# An Antibody Fv Against a Heliobacterial 2Fe-2S Protein

The target is a 2Fe-2S iron-sulfur cluster binding domain-containing protein from Heliobacteriaceae, possibly a single domain of it. The site is a largely acidic helical stretch with exposed hydrophobic side chains, bordered by loops and strands.

Target sequence: MIPVTFVTHDGEISVQAAEGTTLLEAGLKNGVDIEYSCKDGRCGVCQVTVLEGEENLSEPDIDEVDELFDRIDDGVRLACKAVILGPVKIRVR

Starting Fv: VH: EVQLVESGGGLVKPGGSLRLSCAASGFTLSDYNMHWVRQTPEKRLEWVATIFSRVNRTYFPDSVKGRFTISRDNAKNSLYLQMNSLRAEDTAVYYCARIGQFETADGPIVKVVWGQGTTVTVSS VL: DIVMTQTPLSLSVTPGQPASISCKSSQRLLGSDGIYYLNWYLQKPGQSPQLLIYYASNRNSGVPDRFSGSGSGTDFTLKISRVEAEDVGVYYCMQRLQRPLTFGGGTKVEIK

Predicted complex (target, then binder):
Amino acid sequence: MIPVTFVTHDGEISVQAAEGTTLLEAGLKNGVDIEYSCKDGRCGVCQVTVLEGEENLSEPDIDEVDELFDRIDDGVRLACKAVILGPVKIRVR
Amino acid sequence: EVQLVESGGGLVKPGGSLRLSCAASGFTLSDYNMHWVRQTPEKRLEWVATIFSRVNRTYFPDSVKGRFTISRDNAKNSLYLQMNSLRAEDTAVYYCARIGQFETADGPIVKVVWGQGTTVTVSS
Amino acid sequence: DIVMTQTPLSLSVTPGQPASISCKSSQRLLGSDGIYYLNWYLQKPGQSPQLLIYYASNRNSGVPDRFSGSGSGTDFTLKISRVEAEDVGVYYCMQRLQRPLTFGGGTKVEIK
């Protein structure tokens, strides 16, 4: 189980997630308010910002890069695409 | 200390080719998305190319797609813009730039760096 | 393409007086992460653009506090509370929400 911290406007929510779980899955299972629609990265609704541990997420794929473009350099990821590989701290809107 | 220096601009006839170089110092260029932005004689700024650090992906606006390519040489810490089939409207000062930037829990990290520019003139 | 419209095209300001520059986008610049992907740049005479404001309202390090950015949706404003001689140049807004990256047409600020 991997520690994941979600920073929301109401405070931090710390959860334990299995390796291979997406940020969206981990957040939704633990009551984190992450917007989503398509779950495949094409709509861009599930944007989150990685504050710590970006190296502990799967590399962005072409769909994620096509949607986010240069915002990936800001640490923005699509929660429905980003796979948890290690500890990470995530800001949700 | 962080610096980008463009070179390779010059006068070229329509239909010609030119290769611009951008040397980076103070950071590892391949760690970041890198861009070329040009400034026309009318002082309009236009994005013209991006190369990604994390994926093998380049992007171009329709105005230059198929004519320009962007590449980098990690051993030389340098970025390149190959411009083919040049047209008069490609006349501009060309800047290489690192544009991304963000805030962390430890405060802001400013990642924006622009070079000094190199001038390309496409004229008969 | 997101069109960025700046007004005015030029501005002549008495030293010590305020200045205000408008940037309007053809689409909202709000990411679903709650962030406005709008930058302000200053290009001083003979120089390359310098970042002043990122995310619509955050001052870049070293930028004087007389510069402030505000706005939401499609309407953004850069304000200079007291214009100084070193503030002369051309100001550009730029959106980073989506490709192509697009810039406003620029606002030239001069001292009179």
């Amino acid at each position: 189980m991997i520690p994941v911290t979600f920073v929301t406007h109401d405070g931090e929510i710390s959860v334990q997630a299995a390796e291979g779980t997406t940020l969206l899955e981990a957040g939704l299972k633990n009551g984190v308010d992450i917007e989503y629609s398509c779950k495949d990265g094409r709509c861009g609704v599930c944007q989150v910002t990685v504050l710590e541990g970006e190296e502990n997420l799967s590399e962005p794929d072409i769909d994620e890069v096509d949607e986010l473009f240069d915002r990936i350099d800001d640490g923005v990821r699509l929660a429905c695409k980003a796979v948890i590989l290690g500890p990470v701290k995530i800001r949700v809107r | 200390e962080v610096q980008l220096v463009e070179s390779g601009g010059g006068l070229v006839k329509p239909g010609g080719s030119l290769r611009l170089s951008c040397a980076a110092s103070g950071f590892t260029l391949s760690d970041y998305n890198m861009h070329w932005v040009r400034q026309t004689p009318e002082k309009r700024l236009e994005w013209v190319a991006t190369i990604f650090s994390r994926v093998n992906r380049t992007y171009f606006p329709d105005s230059v797609k198929g004519r320009f390519t962007i590449s980098r040489d990690n051993a030389k810490n340098s970025l390149y813009l190959q411009m083919n089939s040049l047209r008069a409207e490609d006349t501009a000062v060309y800047y290489c730039a690192r544009i991304g930037q963000f805030e962390t829990a430890d405060g802001p990290i400013v990642k924006v760096v622009w070079g000094q520019g190199t001038t390309v003139t496409v004229s008969s | 393409d997101i069109v960025m419209t700046q007004t005015p095209l030029s501005l002549s300001v008495t030293p010590g007086q305020p200045a205000s520059i408008s940037c309007k986008s053809s689409q909202r610049l709000l990411g679903s992460d709650g962030i406005y992907y709008l930058n302000w740049y200053l290009q001083k005479p003979g120089q390359s653009p310098q970042l002043l404001i990122y995310y619509a309202s955050n001052r870049n390090s070293g930028v004087p506090d007389r510069f402030s950015g505000s706005g939401s949706g499609t309407d953004f404003t850069l304000k200079i509370s007291r214009v100084e001689a070193e503030d002369v140049g051309v100001y550009y807004c730029m959106q980073r929400l989506q490709r192509p990256l697009t810039f406003g047409g620029g606002t030239k600020v001069e001292i009179k």

HC and LC denote the binder's heavy and light chains, each numbered sequentially rather than by an antibody convention. Every structure and binding outcome here comes from computation, not from experiment.

In the starting complex, both chains surround target Phe69, while polar groups meet target Asp66, Asp70, Asp73 and Asp74. Each design is made from, and compared with, the incumbent, the best design so far. Its changes carry forward only if it ranks better.

## CDR-L1 and the target's strands

Changing LC Asp33 to Trp, in CDR-L1, is predicted to weaken binding. The aspartate rests against target Gln47. The indole instead spreads over target Val48, Thr49 and Arg91 through Arg93, and hydrogen-bonds to Thr49. Meanwhile LC Ser32 loses its hydrogen bonds to the backbone of target Gly44 and Val45, and HC Asn33 its bond to target Asp70. The added surface may come at the expense of existing polar contacts.

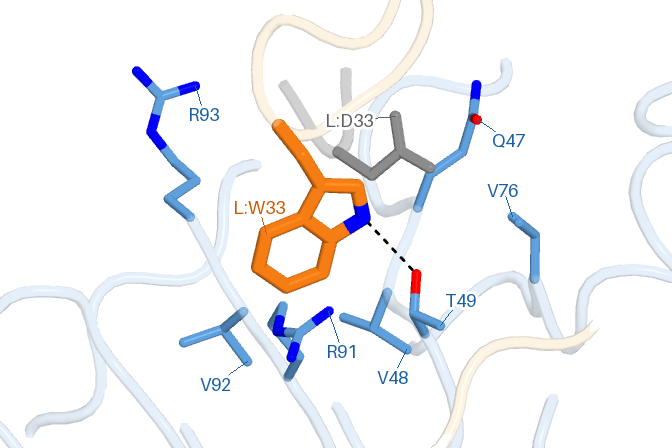
LC Asp33 to Trp, with the old side chain gray, the new one orange, and target residues, including Gln47, Thr49 and Arg91, blue. Only one of the repeated predictions is pictured each time, with dashes for its possible hydrogen bonds; the text counts only contacts that most of the models share.

## Around target Phe69

A design combining HC Phe52 to Thr in CDR-H2 with HC Ile99 to Val in CDR-H3 ranks far worse. In the incumbent, the phenylalanine covers target Val65 and Phe69, and the isoleucine grazes target Asp70. The variant cannot be placed reliably on the target. Lost aromatic packing is a plausible cause, but neither change is tested alone.

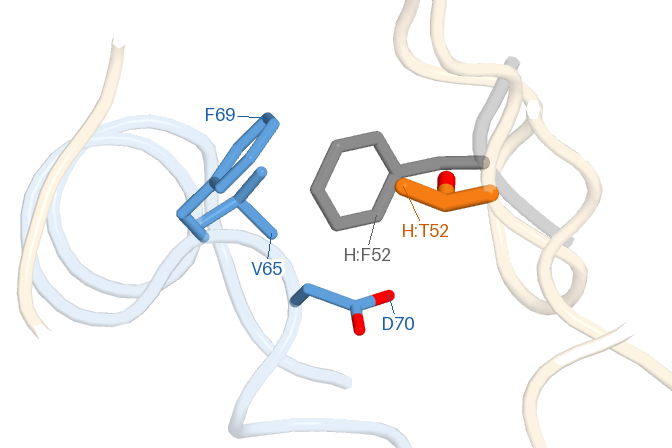
HC Phe52 to Thr, overlaid on the earlier design's pose, with target Val65, Phe69 and Asp70.

With LC Leu101 to Asp, in CDR-L3, computed binding goes down sharply. The leucine lies against target Phe69, and the variant yields no trustworthy complex. Burying a carboxylate beside that ring, on an already acidic surface, is probably costly.

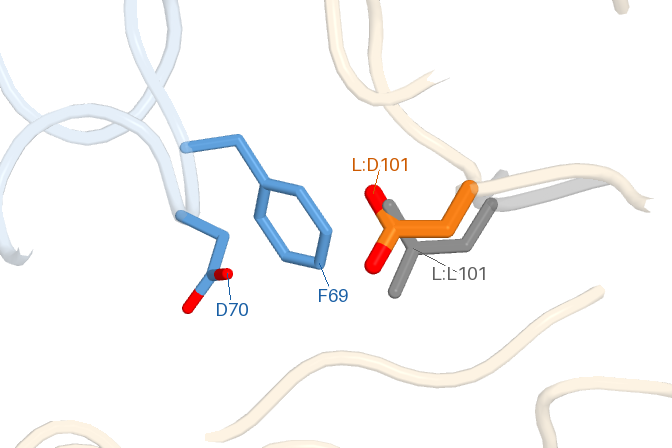
LC Leu101 to Asp, overlaid on the earlier design's pose, with target Phe69 and Asp70.

## The LC loops near target Gln47 and Arg71

Together, LC Ser32 to Asn in CDR-L1 and LC Leu97 to Ala in CDR-L3 score level with the incumbent. The serine hydrogen-bonds to the backbone of target Gly44, Val45 and Gln47. Asparagine keeps the Gly44 bond and the packing, and bonds to Gln47 through its own backbone. The alanine lacks the leucine's main-chain bond to target Arg71, so this network appears to tolerate some rearrangement.

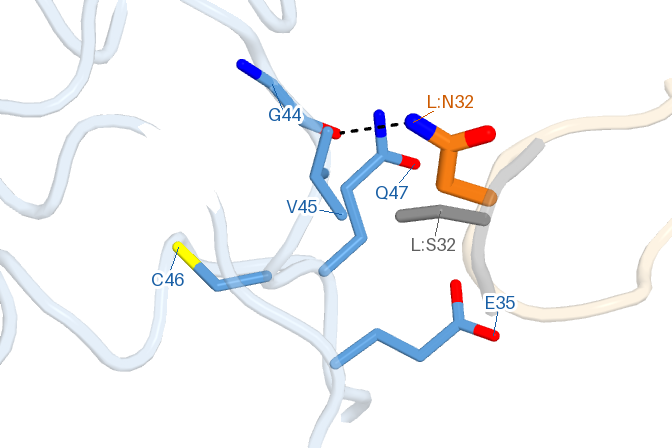
LC Ser32 to Asn, beside target Gly44, Val45 and Gln47.

LC Gly31 to Arg, in CDR-L1, leaves computed binding essentially unchanged. Glycine only brushes target Gln47 and Arg71. Arginine leans on Gln47 but brings its positive charge near Arg71, and LC Ser32 loses some contact with target Gly44 and Val45. The gains and losses may cancel.

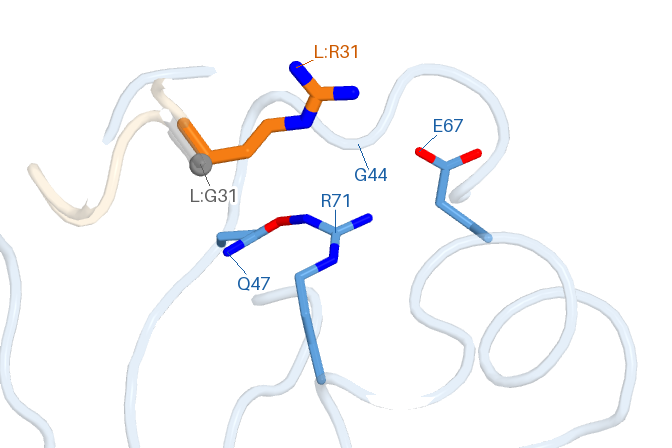
LC Gly31 to Arg, with target Gly44, Gln47, Glu67 and Arg71.

The design carrying LC Arg96 to Asn, in CDR-L3, scores far below the incumbent. The arginine forms salt bridges with target Asp70 and Asp74 and hydrogen-bonds to the Asp70 backbone. Without it, no dependable binding orientation emerges. A short, neutral amide presumably cannot span these carboxylates or offset their charge.

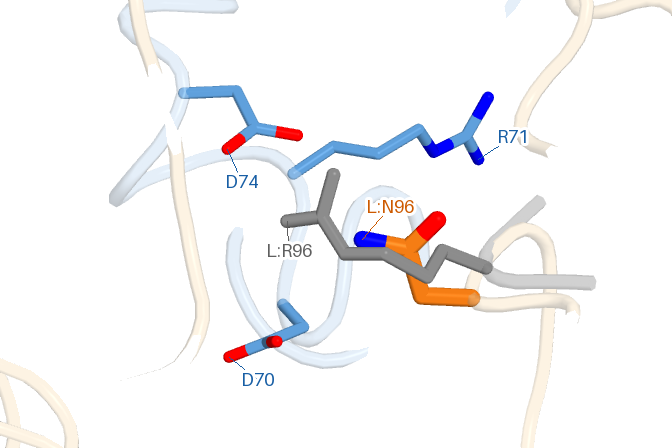
LC Arg96 to Asn, with target Asp70, Arg71 and Asp74.

## CDR-H2 and the target's glutamates

Changing HC Arg54 to Lys makes no appreciable difference to the ranking. Lysine stays against target Pro60 but gives up the salt bridges to target Glu54 and Glu59. It also avoids the arginine's close approach to target Arg77, and relief of that repulsion may compensate.

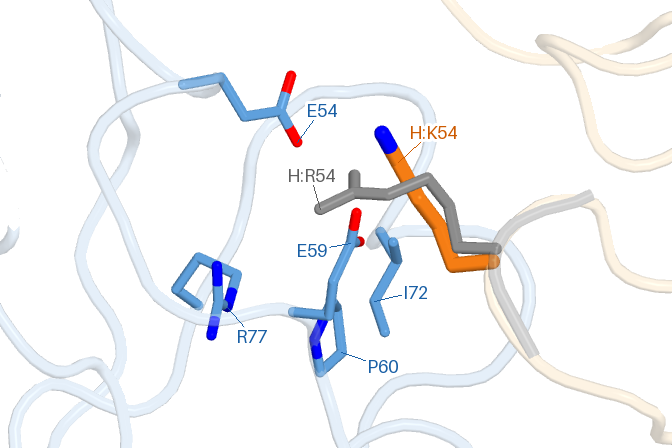
HC Arg54 to Lys, among target Glu54, Glu59, Pro60 and Arg77.

## Loops flanking the target's helical stretch

HC Gln101 to Ile, in CDR-H3, is predicted to strengthen binding, and this design becomes the incumbent. Both residues hydrogen-bond to target Asp74 through their main chain. Nearby, HC Glu103 gains a backbone-to-backbone bond with Asp74, while LC Ser32 loses its bond to the target Gln47 backbone. Isoleucine adds no contact of its own, so its branched, nonpolar side chain may act by shaping the loop.

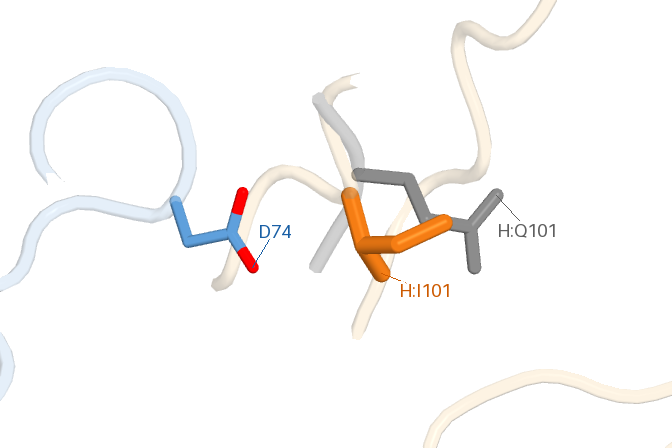
HC Gln101 to Ile, next to target Asp74.

With LC Gly31 to Ala, computed binding goes up, and the change carries forward. Alanine, like glycine, sits at the very edge of contact with target Gln47 and Arg71, so the contacts do not explain the gain. A methyl group may restrict the backbone of CDR-L1 without the bulk and charge that arginine brings.

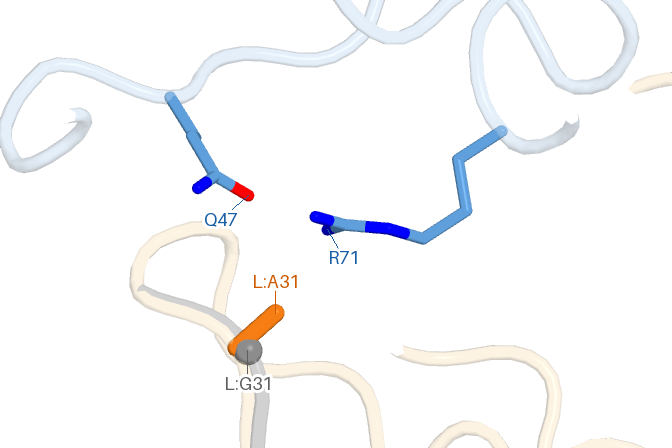
LC Gly31 to Ala, near target Gln47 and Arg71.

Pairing HC Asn33 to Arg in CDR-H1 with HC Thr104 to Val in CDR-H3 gives a design predicted to bind far worse. The asparagine hydrogen-bonds to target Asp70 and Asp73, and arginine forms salt bridges with both. However, HC His35 no longer presses against Asp70, and HC Ile101 loses its bond to target Asp74. Either residue at HC 104 scarcely reaches target Leu51. Arginine may disturb its neighbors despite its complementary charge, though the changes cannot be separated.

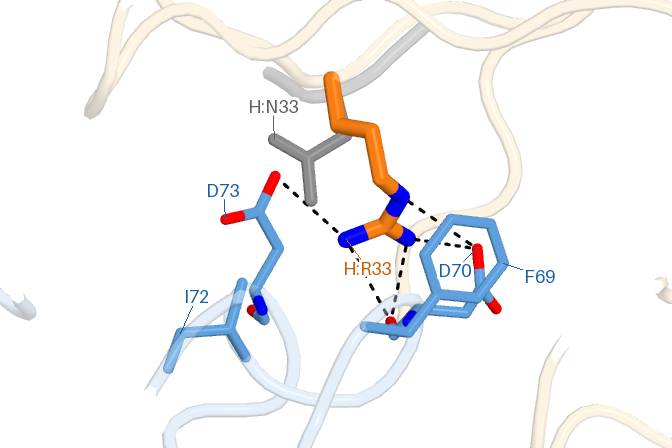
HC Asn33 to Arg, with target Phe69, Asp70, Ile72 and Asp73.

LC Arg99 to Ala, in CDR-L3, ranks alongside the incumbent, which stays in place. Alanine still touches target Phe69 but cannot make the arginine's hydrogen bond to the target Asp66 backbone. HC Asn33 also loses a bond to target Asp73, and HC Tyr59 its contact with target Val65. The long, charged side chain seems dispensable here.

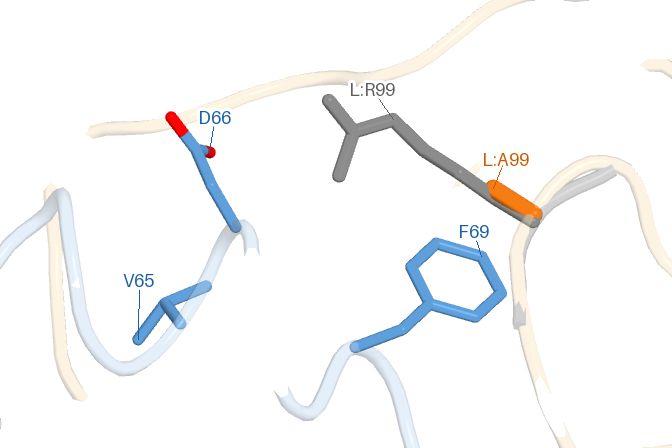
LC Arg99 to Ala, beside target Val65, Asp66 and Phe69.

Changing HC Ile101 to Asn produces a design that scores below the incumbent. The main-chain bond to target Asp74 persists, and the contacts offer no explanation. Since glutamine and asparagine both trail isoleucine, the position may prefer a nonpolar or beta-branched residue to an amide.

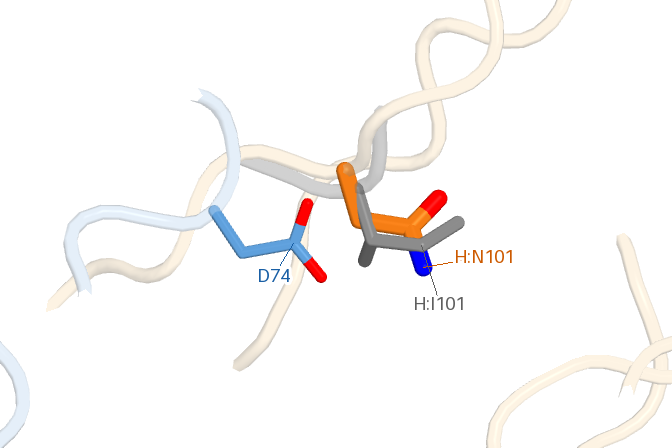
HC Ile101 to Asn, next to target Asp74.

## CDR-H2 at target Val65

The design with HC Val55 to Trp ranks worse. Valine sits against target Val65, and tryptophan extends that contact to target Pro60. HC Arg54 loses its own contact with the proline, and HC Asn33 loses a hydrogen bond to target Asp73. The large ring seems to compete with its neighbor for space.

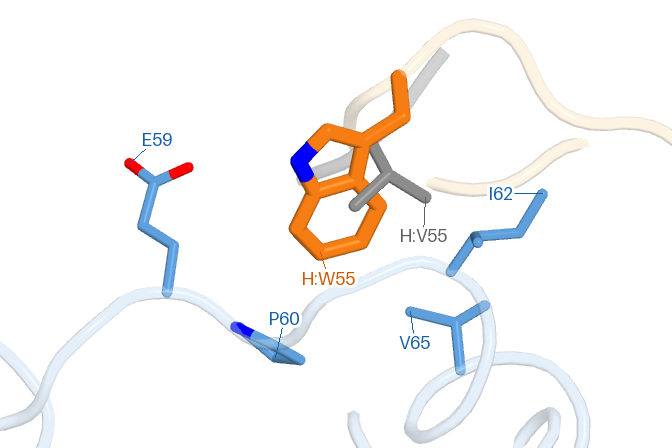
HC Val55 to Trp, with target Pro60, Ile62 and Val65.

## Both chains along target Phe69 to Asp74

When HC Phe102 to Arg, in CDR-H3, accompanies LC Arg99 to Ala, the design scores above the incumbent and replaces it. The phenylalanine hardly meets target Asp73, whereas the new arginine hydrogen-bonds to that residue's backbone. LC Ala99 again keeps contact with target Phe69 and gives up the bond to target Asp66. Because the alanine alone is neutral on the same background, the gain probably comes from HC Arg102, whose polar side chain should suit these acidic surroundings.

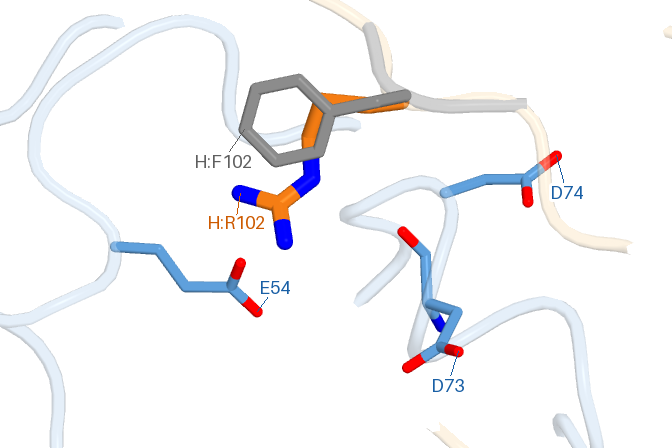
HC Phe102 to Arg, with target Glu54, Asp73 and Asp74.

LC Asp33 to Glu together with LC Ala99 to Tyr is predicted to weaken binding. The longer acid keeps contact with target Gln47, reaches target Val76 and forms a salt bridge with target Arg71. Tyrosine, like alanine, lies against target Phe69. HC Arg102 loses its bond to the target Asp73 backbone, but the contacts do not clearly account for the decline, and neither change can be singled out.

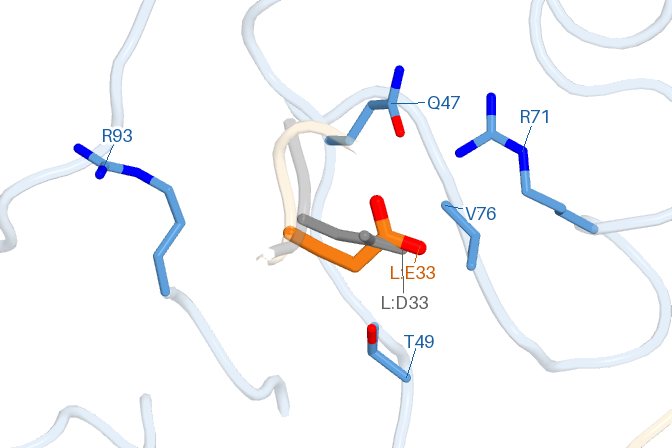
LC Asp33 to Glu, among target Gln47, Arg71 and Val76.

Computed binding holds steady with LC Leu101 to Ile. Either isomer contacts target Phe69, although the framework residue HC Trp47 loses touch with that ring in the variant. Set beside the aspartate result, this suggests that hydrophobic character matters more here than exact branching.

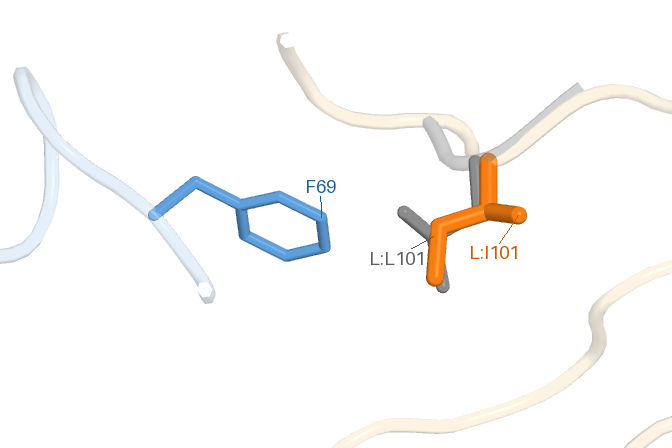
LC Leu101 to Ile, beside target Phe69.

HC Asn33 to Met scores about the same as the incumbent. Methionine gives up the hydrogen bond to target Asp70, keeps the main-chain bond to target Asp73, and lies along both residues and target Phe69. HC Phe52 trades contact with Phe69 for target Ile72. Packing by a flexible, neutral side chain may make up for the lost polar bond.

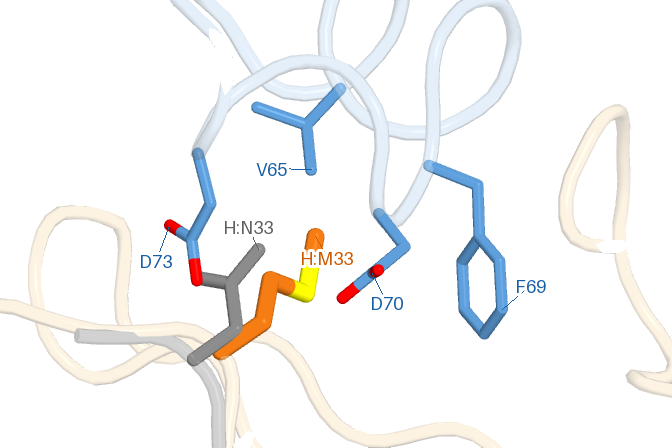
HC Asn33 to Met, with target Phe69, Asp70 and Asp73.

A design with HC Arg102 to His is predicted to bind about equally well. Histidine only skims target Asp73 and Asp74 and lacks the arginine's bond to the Asp73 backbone. That bond therefore looks unnecessary, and the advantage over phenylalanine may lie in polarity more generally.

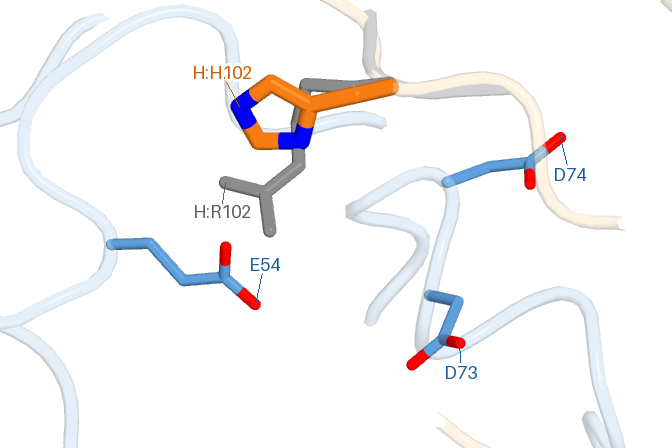
HC Arg102 to His, with target Glu54, Asp73 and Asp74.

## The interface as a whole

The best design overall carries HC Gln101 to Ile, HC Phe102 to Arg, LC Gly31 to Ala and LC Arg99 to Ala. It ranks far better than the start, and its interface is predicted with confidence.

Final Fv: VH: EVQLVESGGGLVKPGGSLRLSCAASGFTLSDYNMHWVRQTPEKRLEWVATIFSRVNRTYFPDSVKGRFTISRDNAKNSLYLQMNSLRAEDTAVYYCARIGIRETADGPIVKVVWGQGTTVTVSS VL: DIVMTQTPLSLSVTPGQPASISCKSSQRLLASDGIYYLNWYLQKPGQSPQLLIYYASNRNSGVPDRFSGSGSGTDFTLKISRVEAEDVGVYYCMQRLQAPLTFGGGTKVEIK

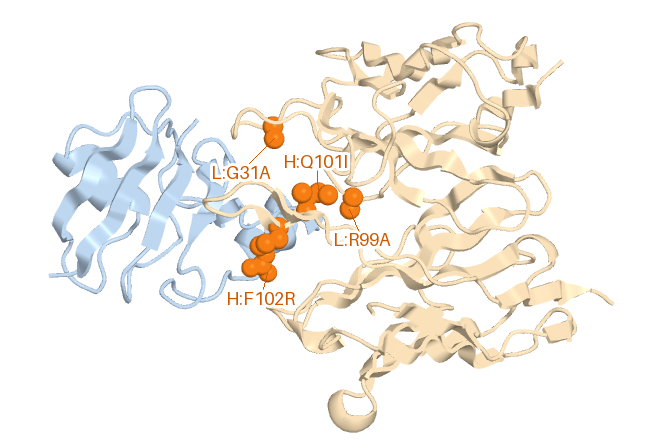
The whole final complex, with the target pale blue, the binder pale orange, and side chains that differ from the start as orange spheres.

The predictions favor a hydrophobic cradle for target Val65 and Phe69, built from HC Trp47, Phe52 and Tyr59, a compact valine at HC 55, and leucine or isoleucine at LC 101. Beside it, they favor arginine at LC 96 to bridge target Asp70 and Asp74, among hydrogen bonds from HC Asn33, HC His35 and LC Tyr55.

At the margins, they favor isoleucine over an amide at HC 101, a polar residue such as arginine or histidine at HC 102, and alanine at LC 31. There is room for lysine at HC 54, methionine at HC 33 and alanine at LC 99.

They disfavor an acid at LC 101, a short neutral residue at LC 96, and tryptophan at LC 33 or HC 55. Shrinking HC Phe52 and placing arginine at HC 33 are also suspect, though each appears only with another change. On this target, extra contacts do not reliably improve predicted binding, especially when existing ones are lost in exchange.